Antibody Fv design against a RelE/ParE family toxin

The target is a RelE/ParE family toxin from a type II toxin-antitoxin system of Gemmatimonadota, possibly one domain of the full protein.

Target sequence: MRGKRIELEFIYTPLFERSIKGLLDDEAMRLVERLLLEAPETGNVVAGTGGVRKIRVGLPGRGKRGGGRVIYFYVAVRSRIYFLLGYAKNRAVDLTPLEKRVLRTLASQLQREE

Starting Fv: VH: EVQLVESGGGLVQPGKSLKLSCEASGFKFSGYKMHWVRQAPGRGLESVAYISLSSSKTKYADAVKGRFTVSRDNAKNLLFLQMNILKSEDTAMYYCARGFFPLDYWGQGTMVTVSS VL: DIQMTQSPSSLPASLGDRVTINCQASQDVEGLLNWYQQKPGKAPKLLIYYVEVLEDGVPSRFSGSGSGRDSSFTISSLESEDIGSYYCQQSREFLGTFGPGTKLEIK

The two are predicted to dock like this:
């Protein structure tokens, strides 16, 4: 199989934009976009969400230990990535059952909207 | 600054048509699902129409299905509602709202009155 | 099609009161339940989305909870600026549906 960089459309959802205020700036997101352009499936699938993925991102001026998390959904048929949620690494609780349920439903809707 | 501005409301007779417009500015219009929501005088909120990012999917309330058509022009940041065969029950304030599931910004509305 | 109900339809309350509004759906809303405030003569404003998440700029005296078909909205200490109508809305479907509203009034 020949290696190929695919063209991707990045959709910043309102949920994502609210969740990253004061956490991830434009520079951080450019780095995330660059990584996903090279390998859109690089993030691990979050169990129970129907294919939503998590990727780690470094915060400006900090190493990976001070970084954030970006939750996204990749629709391969449309070459599209939806950014759904972002949060800081130091969050005491990972994704809650409610958050996973919401993400699962959002992913299903995004898949069916195609 | 986010803005949604509805226009095209007015007084019309039953059976006639009216086209509402909503002009968006201050955000990436093509990144938002768009909605029309109406409110009859003294009444609650009622969803009317939904349109996806690229117009590939539309949905309508049963009360308007077959009579109303939602469309959008992402290049011009415009949302439309074509309302045909208007009835007195369609009298309401019509709001344009943006959302990705929650409706996080609403226009001020445009009033439609259907009366003989 | 998911139908929504709210109770009470009208709620007179005193400043400083704890106020609770209930919302019930005909089907599980899977956490996609939102709350809006509408002041007289104004467009609705999003307060809470996904059951419990406060919209940016919304005071912490507002809160939401619920699961399955049942959700509630609470104001911990009523202020005069909180007067208006409150609507729940499910957004599990592409065309979300609203509850009938609750009119909150000062006694």
């Amino acid at each position: 199989m020949r290696g190929k960089r695919i063209e991707l459309e990045f959709i910043y959802t309102p949920l994502f934009e609210r969740s990253i205020k004061g956490l991830l700036d434009d520079e951080a997101m450019r780095l995330v976009e660059r990584l996903l352009l090279e390998a859109p499936e690089t993030g691990n699938v979050v169990a129970g969400t129907g294919g939503v993925r998590k990727i780690r991102v470094g915060l400006p001026g900090r190493g990976k230990r001070g970084g954030g998390r970006v939750i996204y959904f990749y629709v391969a048929v449309r070459s599209r990535i939806y950014f759904l949620l972002g949060y800081a690494k130091n969050r005491a609780v990972d994704l809650t059952p409610l958050e996973k349920r919401v993400l699962r439903t959002l992913a299903s809707q995004l898949q069916r909207e195609e | 600054e986010v803005q949604l501005v509805e226009s095209g409301g007015g007084l019309v007779q039953p059976g006639k048509s009216l086209k509402l417009s909503c002009e968006a500015s201050g955000f990436k219009f093509s990144g938002y699902k768009m909605h029309w929501v109406r409110q009859a005088p003294g009444r609650g909120l009622e969803s009317v129409a939904y349109i996806s990012l690229s117009s590939s999917k539309t949905k309508y309330a049963d009360a308007v299905k077959g009579r109303f058509t939602v469309s959008r022009d992402n290049a011009k940041n415009l949302l439309f509602l074509q309302m045909n065969i208007l009835k007195s029950e369609d009298t309401a304030m019509y709001y344009c709202a943006r959302g990705f599931f929650p409706l996080d910004y609403w226009g001020q509305g445009t009033m439609v009155t259907v009366s003989s | 099609d998911i139908q929504m109900t709210q109770s009470p339809s009208s709620l007179p309350a005193s400043l400083g009161d704890r106020v609770t509004i209930n919302c019930q759906a005909s089907q599980d809303v899977e956490g996609l339940l939102n709350w809006y405030q509408q002041k007289p003569g104004k467009a609705p404003k999003l307060l809470i989305y996904y059951v419990e998440v406060l919209e940016d700029g919304v005071p912490s005296r507002f809160s939401g909870s619920g699961s399955g078909r049942d959700s509630s909205f609470t104001i911990s200490s009523l202020e005069s600026e909180d007067i208006g109508s409150y609507y729940c809305q499910q957004s599990r479907e592409f065309l979300g549906t609203f509850g009938p509203g609750t009119k909150l009034e000062i006694k």

The site spanned helical residues P14 to R18 and L98 to E113, beside strands carrying E9, I11 and Y82. Binder residues are marked HC (heavy chain) or LC (light chain), with each chain numbered sequentially, and unmarked residues are the target's. All structures and binding effects here were predicted by a model, not measured in a laboratory. Each step was made on the baseline, the best design up to then, and compared with it.

Step 1, HC L53V and HC F100M with LC E30Y, ranked about level with the baseline. In CDR-H3, HC M100 kept T13 but traded P14 and L110 for Y82. HC V53 made a backbone hydrogen bond to E113, while LC Y30 only grazed the helix. Salt bridges to R18 were lost and one to E9 appeared, so the changes may have cancelled.

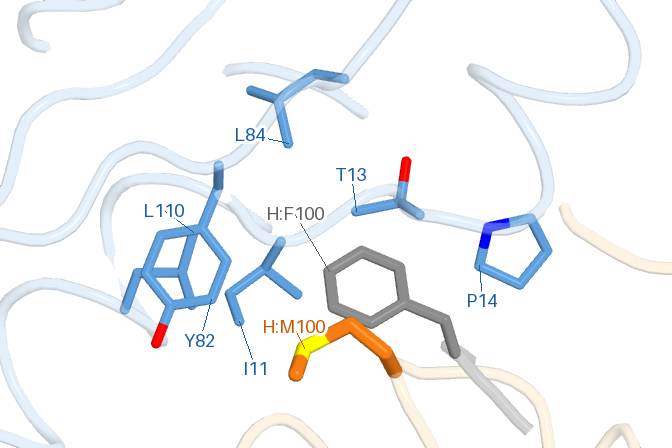
HC F100M near T13, P14, Y82 and L110, with the old side chain gray, the new one orange and target residues blue. Throughout, dashed lines are the polar contacts of just the one model drawn; the discussion ignores those that don't recur across predictions.

Step 2 paired HC Y32R with HC P102N and left the ranking essentially unchanged. HC R32 lay against P14 as the tyrosine had, and HC 102 stayed at the fringe of R18.

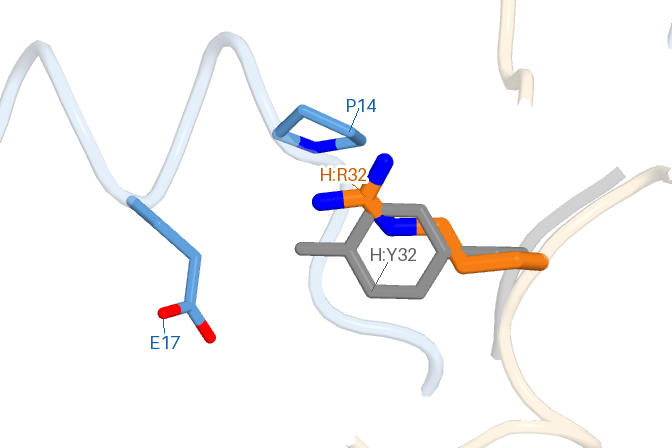
HC Y32R beside P14 and E17.

In step 3, LC F94M ranked worse. The CDR-L3 phenylalanine had covered Q109, R112 and E113, whereas methionine reached only E113. In this pose, the broad ring probably suited those long side chains better.

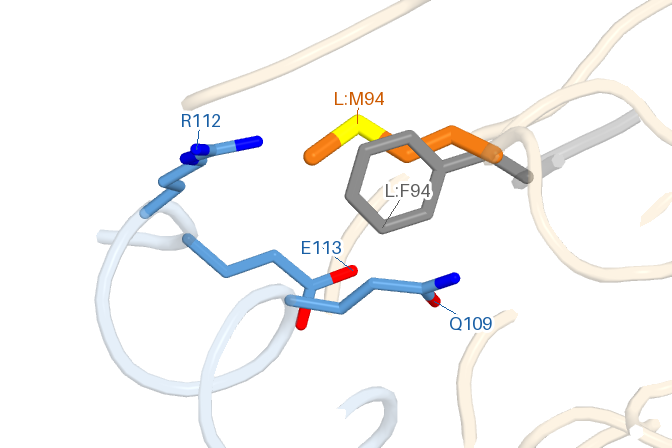
LC F94M with Q109, R112 and E113.

LC L32I, step 4, was computed to be neutral. Both of these similar hydrophobic side chains rested on V102 and T105 from CDR-L1.

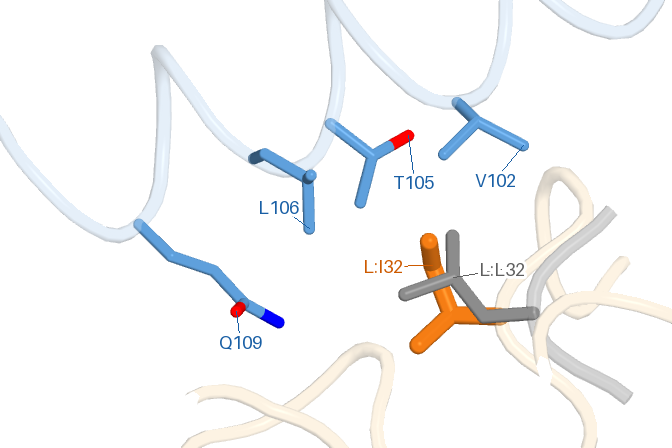
LC L32I facing V102, T105, L106 and Q109.

Step 5 combined HC S56Y, LC E55K and LC S91P and ranked far worse. No reliable pose emerged. The original residues had bonded to the E113 backbone, R18 and Q109, respectively. Lysine could repel R18 and proline could distort CDR-L3, but neither effect was isolated.

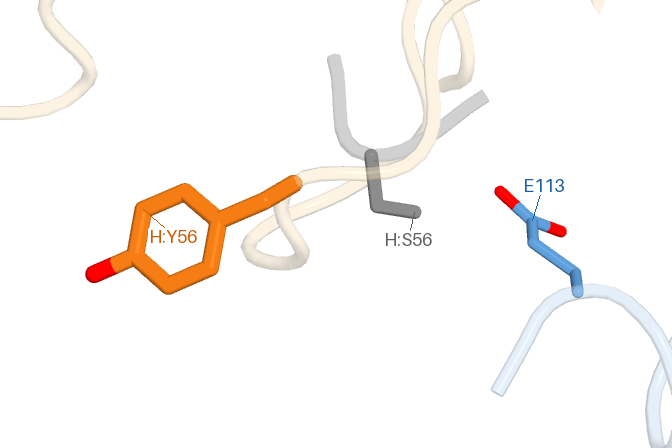
HC S56Y near E113.

Step 6, HC S52T with LC Y49I, was computed to be unfavorable. HC T52 still touched E113, but the neighboring HC S56 lost its hydrogen bond there. The framework residue LC Y49 had packed against L15 and R18, which the shorter isoleucine hardly reached.

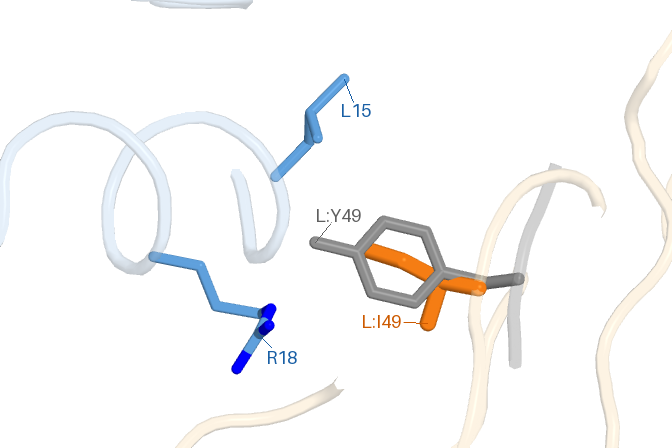
LC Y49I alongside L15 and R18.

At the same positions, HC S52L and LC Y49N ranked far worse in step 7. Leucine stayed on E113 and the HC S56 bond again disappeared, while asparagine left L15 and only brushed R18. Both steps also broke the salt bridge from HC D104 to R18, and neither separated its mutations.

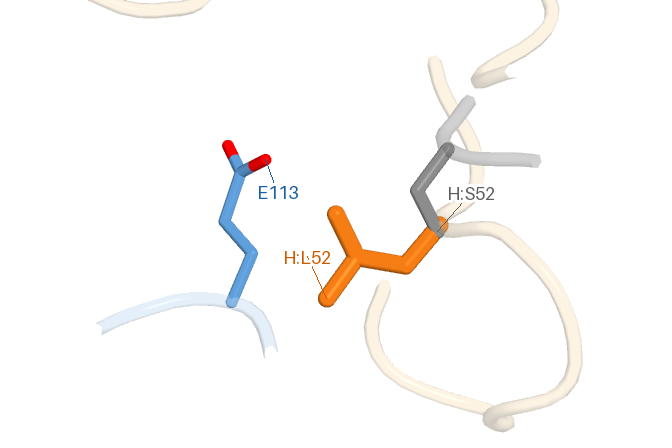
HC S52L next to E113.

Step 8 introduced HC F101Y and LC Y50R, with no real change in rank. HC Y101 kept L106, added packing on L15 and Q109, and hydrogen-bonded to Q109. In CDR-L2, LC R50 kept V102 but gave up L15 and L106. One tyrosine may have made up for the other on this hydrophobic patch.

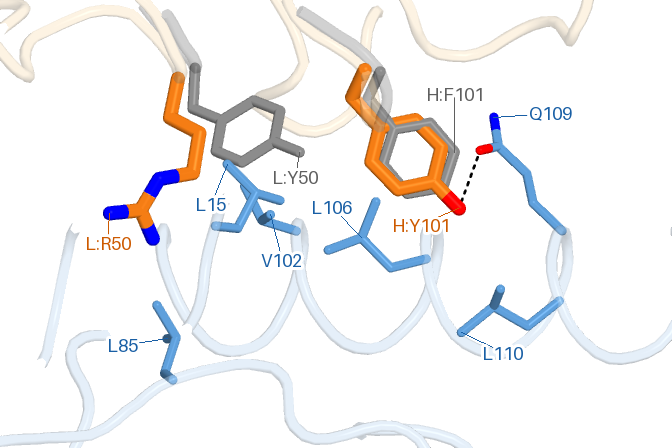
HC F101Y and LC Y50R around L15, V102, L106 and Q109.

HC S52E with LC E55D ranked worse in step 9. LC D55 preserved the salt bridge to R18, but HC E52 put a negative charge beside E113. Every larger residue tried at HC 52 coincided with loss of the HC S56 bond, suggesting that serine fitted this part of CDR-H2 best.

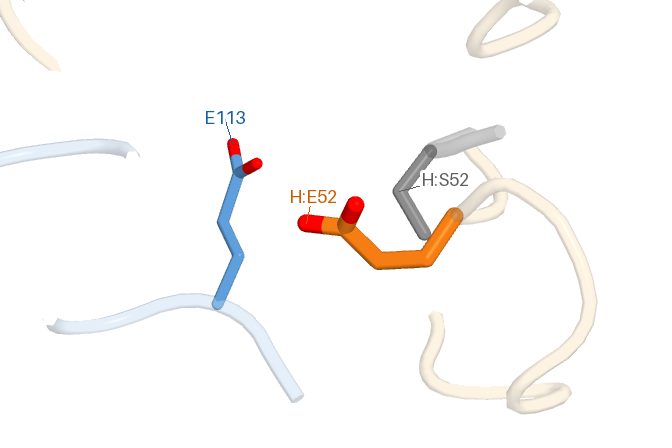
HC S52E close to E113.

Step 10, HC G31H with HC K33F, ranked better, and both CDR-H1 mutations entered the baseline. Glycine had scarcely reached I11, while histidine packed on E9 and I11 and hydrogen-bonded to E9. HC F33 exchanged the lysine's salt bridge with E113 for packing on L110 and E113. The added surface contact plausibly outweighed the lost ion pair, though the credit could not be divided.

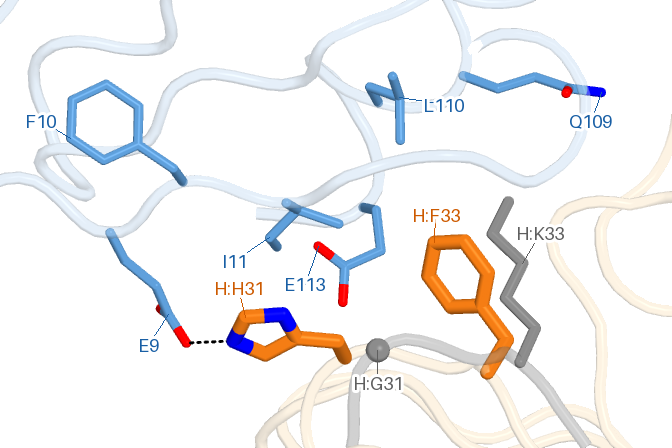
HC K33F and HC G31H with E9, I11, L110 and E113.

HC F33W, step 11, was computed to be strongly unfavorable. Tryptophan kept E113 but lost L110, and hydrogen bonds from HC K57 to R112 and LC E30 to T105 vanished. The larger ring was probably too bulky to sit where phenylalanine had.

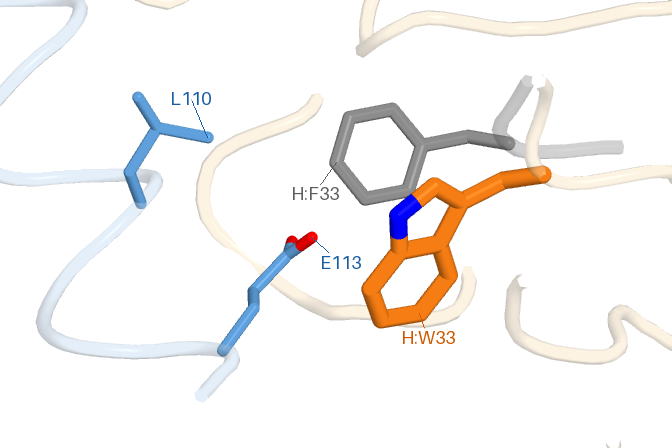
HC F33W against L110 and E113.

In step 12, HC L53F ranked far worse. The leucine's backbone had hydrogen-bonded to E113, and the variant could not be placed with confidence. Crowding by the ring was a possible cause, since the smaller valine had been tolerated in step 1.

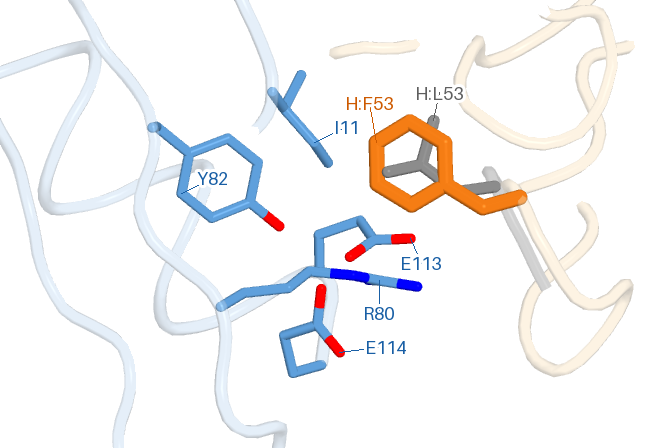
HC L53F laid onto the earlier design's pose, near I11, R80, Y82 and E113.

The combination of HC S56D, HC F100H and LC Y50N in step 13 also ranked far worse. Its pose was uncertain. HC S56 had been only marginally in contact, but HC F100 had covered I11, T13, P14, Y82 and L110, and LC Y50 had covered L15, V102 and L106. Smaller, more polar residues probably suited these largely nonpolar surfaces poorly.

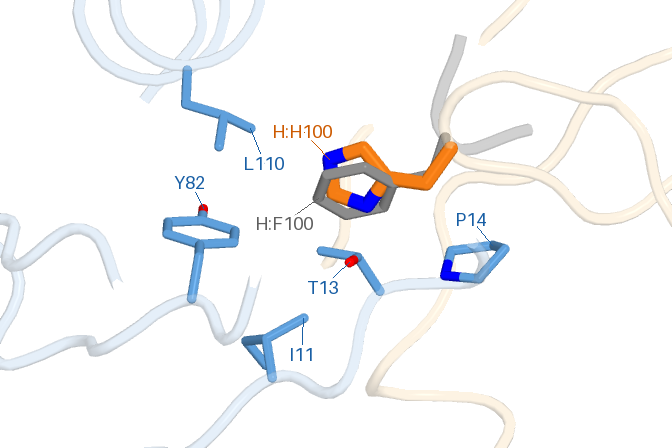
HC F100H among I11, T13, P14, Y82 and L110.

Step 14, HC L53P, was computed to be favorable and became the baseline. The pose shifted, and the backbone bond to E113 gave way to proline packing on E9 and I11. HC H31 moved off those residues to form a backbone-to-backbone hydrogen bond with Y12, which HC Y32 now touched too. The compact, rigid proline may have helped the heavy chain settle along this strand.

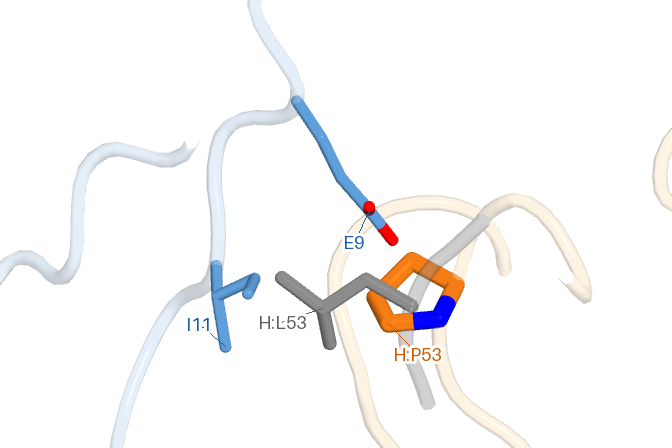
HC L53P by E9 and I11, with the old binder laid onto the new pose.

HC R98Y with HC F100I ranked far worse in step 15. HC R98 had formed a salt bridge with E17, despite lying near R18, and tyrosine made no lasting contact. HC I100 lost the phenylalanine's packing on Y82 and L110 and only skimmed T13 and P14. Either loss could have driven the drop.

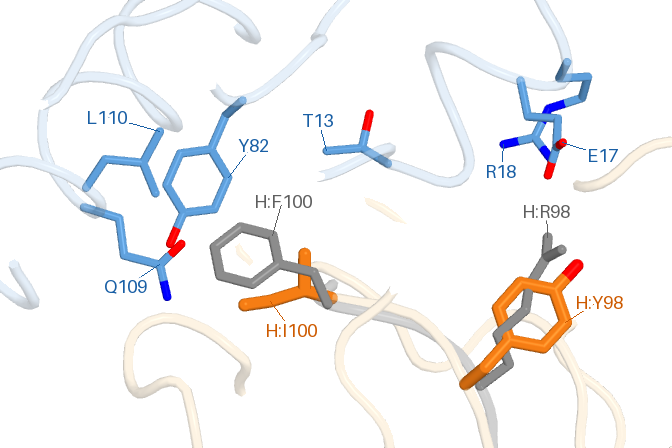
HC F100I and HC R98Y with E17, R18, Y82 and L110.

Step 16 brought together HC S56R, LC V53I and LC F94M and ranked better, so all three were kept. HC S56 had hydrogen-bonded to E9 and R80. Arginine formed a salt bridge with E9, packed on I6 and bonded to the R78 backbone, although it sat near the like-charged R80. LC I53 packed on L98, which valine had barely reached. LC M94 traded Q109 and L110 for Y82, kept E113 and added a backbone hydrogen bond to it. That mutation had been unfavorable alone in step 3, so either the shifted pose suited it or its partners offset it.

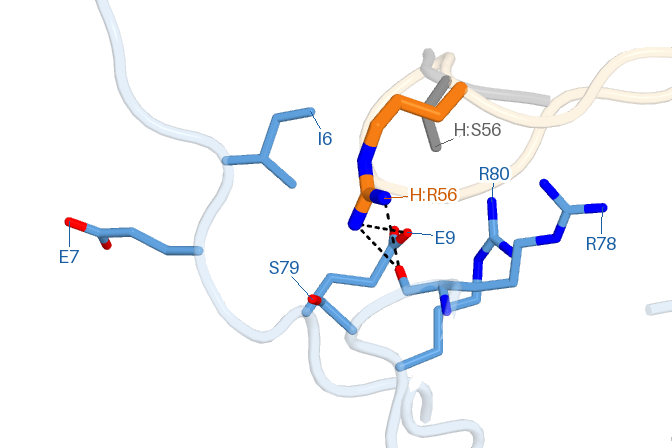
HC S56R with I6, E9, R78 and R80.

For step 17, LC Y50H was computed to be strongly unfavorable. Tyrosine had packed on L98, V102 and T105 and hydrogen-bonded to T105 and the R101 backbone. Histidine touched only L15 and V102, probably lacking the reach for those bonds. Across the interface, HC H31 lost its bonds to Y12 and E33.

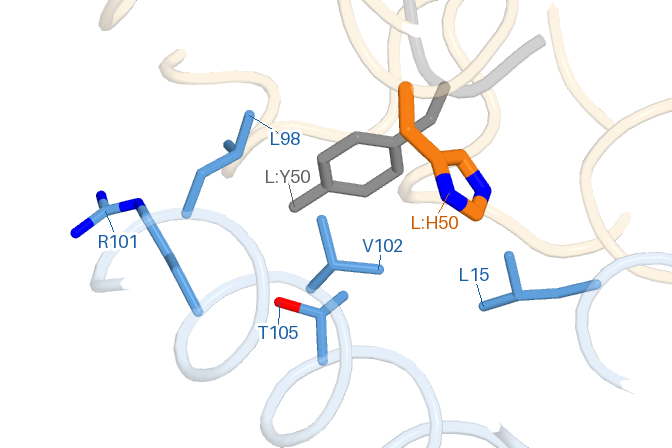
LC Y50H near L15, L98, R101, V102 and T105.

The best design came from step 16 and ranked far better than the start, with a confidently predicted interface. It carried HC G31H, HC K33F, HC L53P, HC S56R, LC V53I and LC F94M.

Final Fv: VH: EVQLVESGGGLVQPGKSLKLSCEASGFKFSHYFMHWVRQAPGRGLESVAYISPSSRKTKYADAVKGRFTVSRDNAKNLLFLQMNILKSEDTAMYYCARGFFPLDYWGQGTMVTVSS VL: DIQMTQSPSSLPASLGDRVTINCQASQDVEGLLNWYQQKPGKAPKLLIYYVEILEDGVPSRFSGSGSGRDSSFTISSLESEDIGSYYCQQSREMLGTFGPGTKLEIK

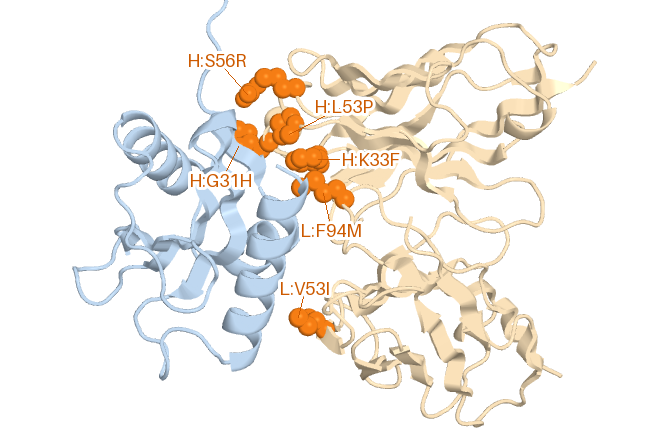
The final complex, target pale blue and binder pale orange, with side chains that differ from the start as orange spheres.

Overall, the predictions favored close contact with the target's strands: a compact proline at HC 53 on I11, phenylalanine at HC 33 on I11 and Y82, and histidine at HC 31 along Y12. On the helical side, they favored phenylalanine at HC 100 against Y82 and L110, an aromatic at HC 101 on L106, and tyrosine at LC 50 for both packing and hydrogen bonding. Complementary charges completed the interface, with HC R56 at E9, HC R98 at E17, and HC D104 and LC E55 at R18.

The clearest changes to avoid, each computed to be unfavorable alone, were tryptophan at HC 33, phenylalanine at HC 53 and histidine at LC 50. Enlarging HC S52, shortening LC Y49 and removing HC R98 also ranked poorly, though only in combinations. Methionine at LC 94 was supported only with its partner mutations in the shifted pose.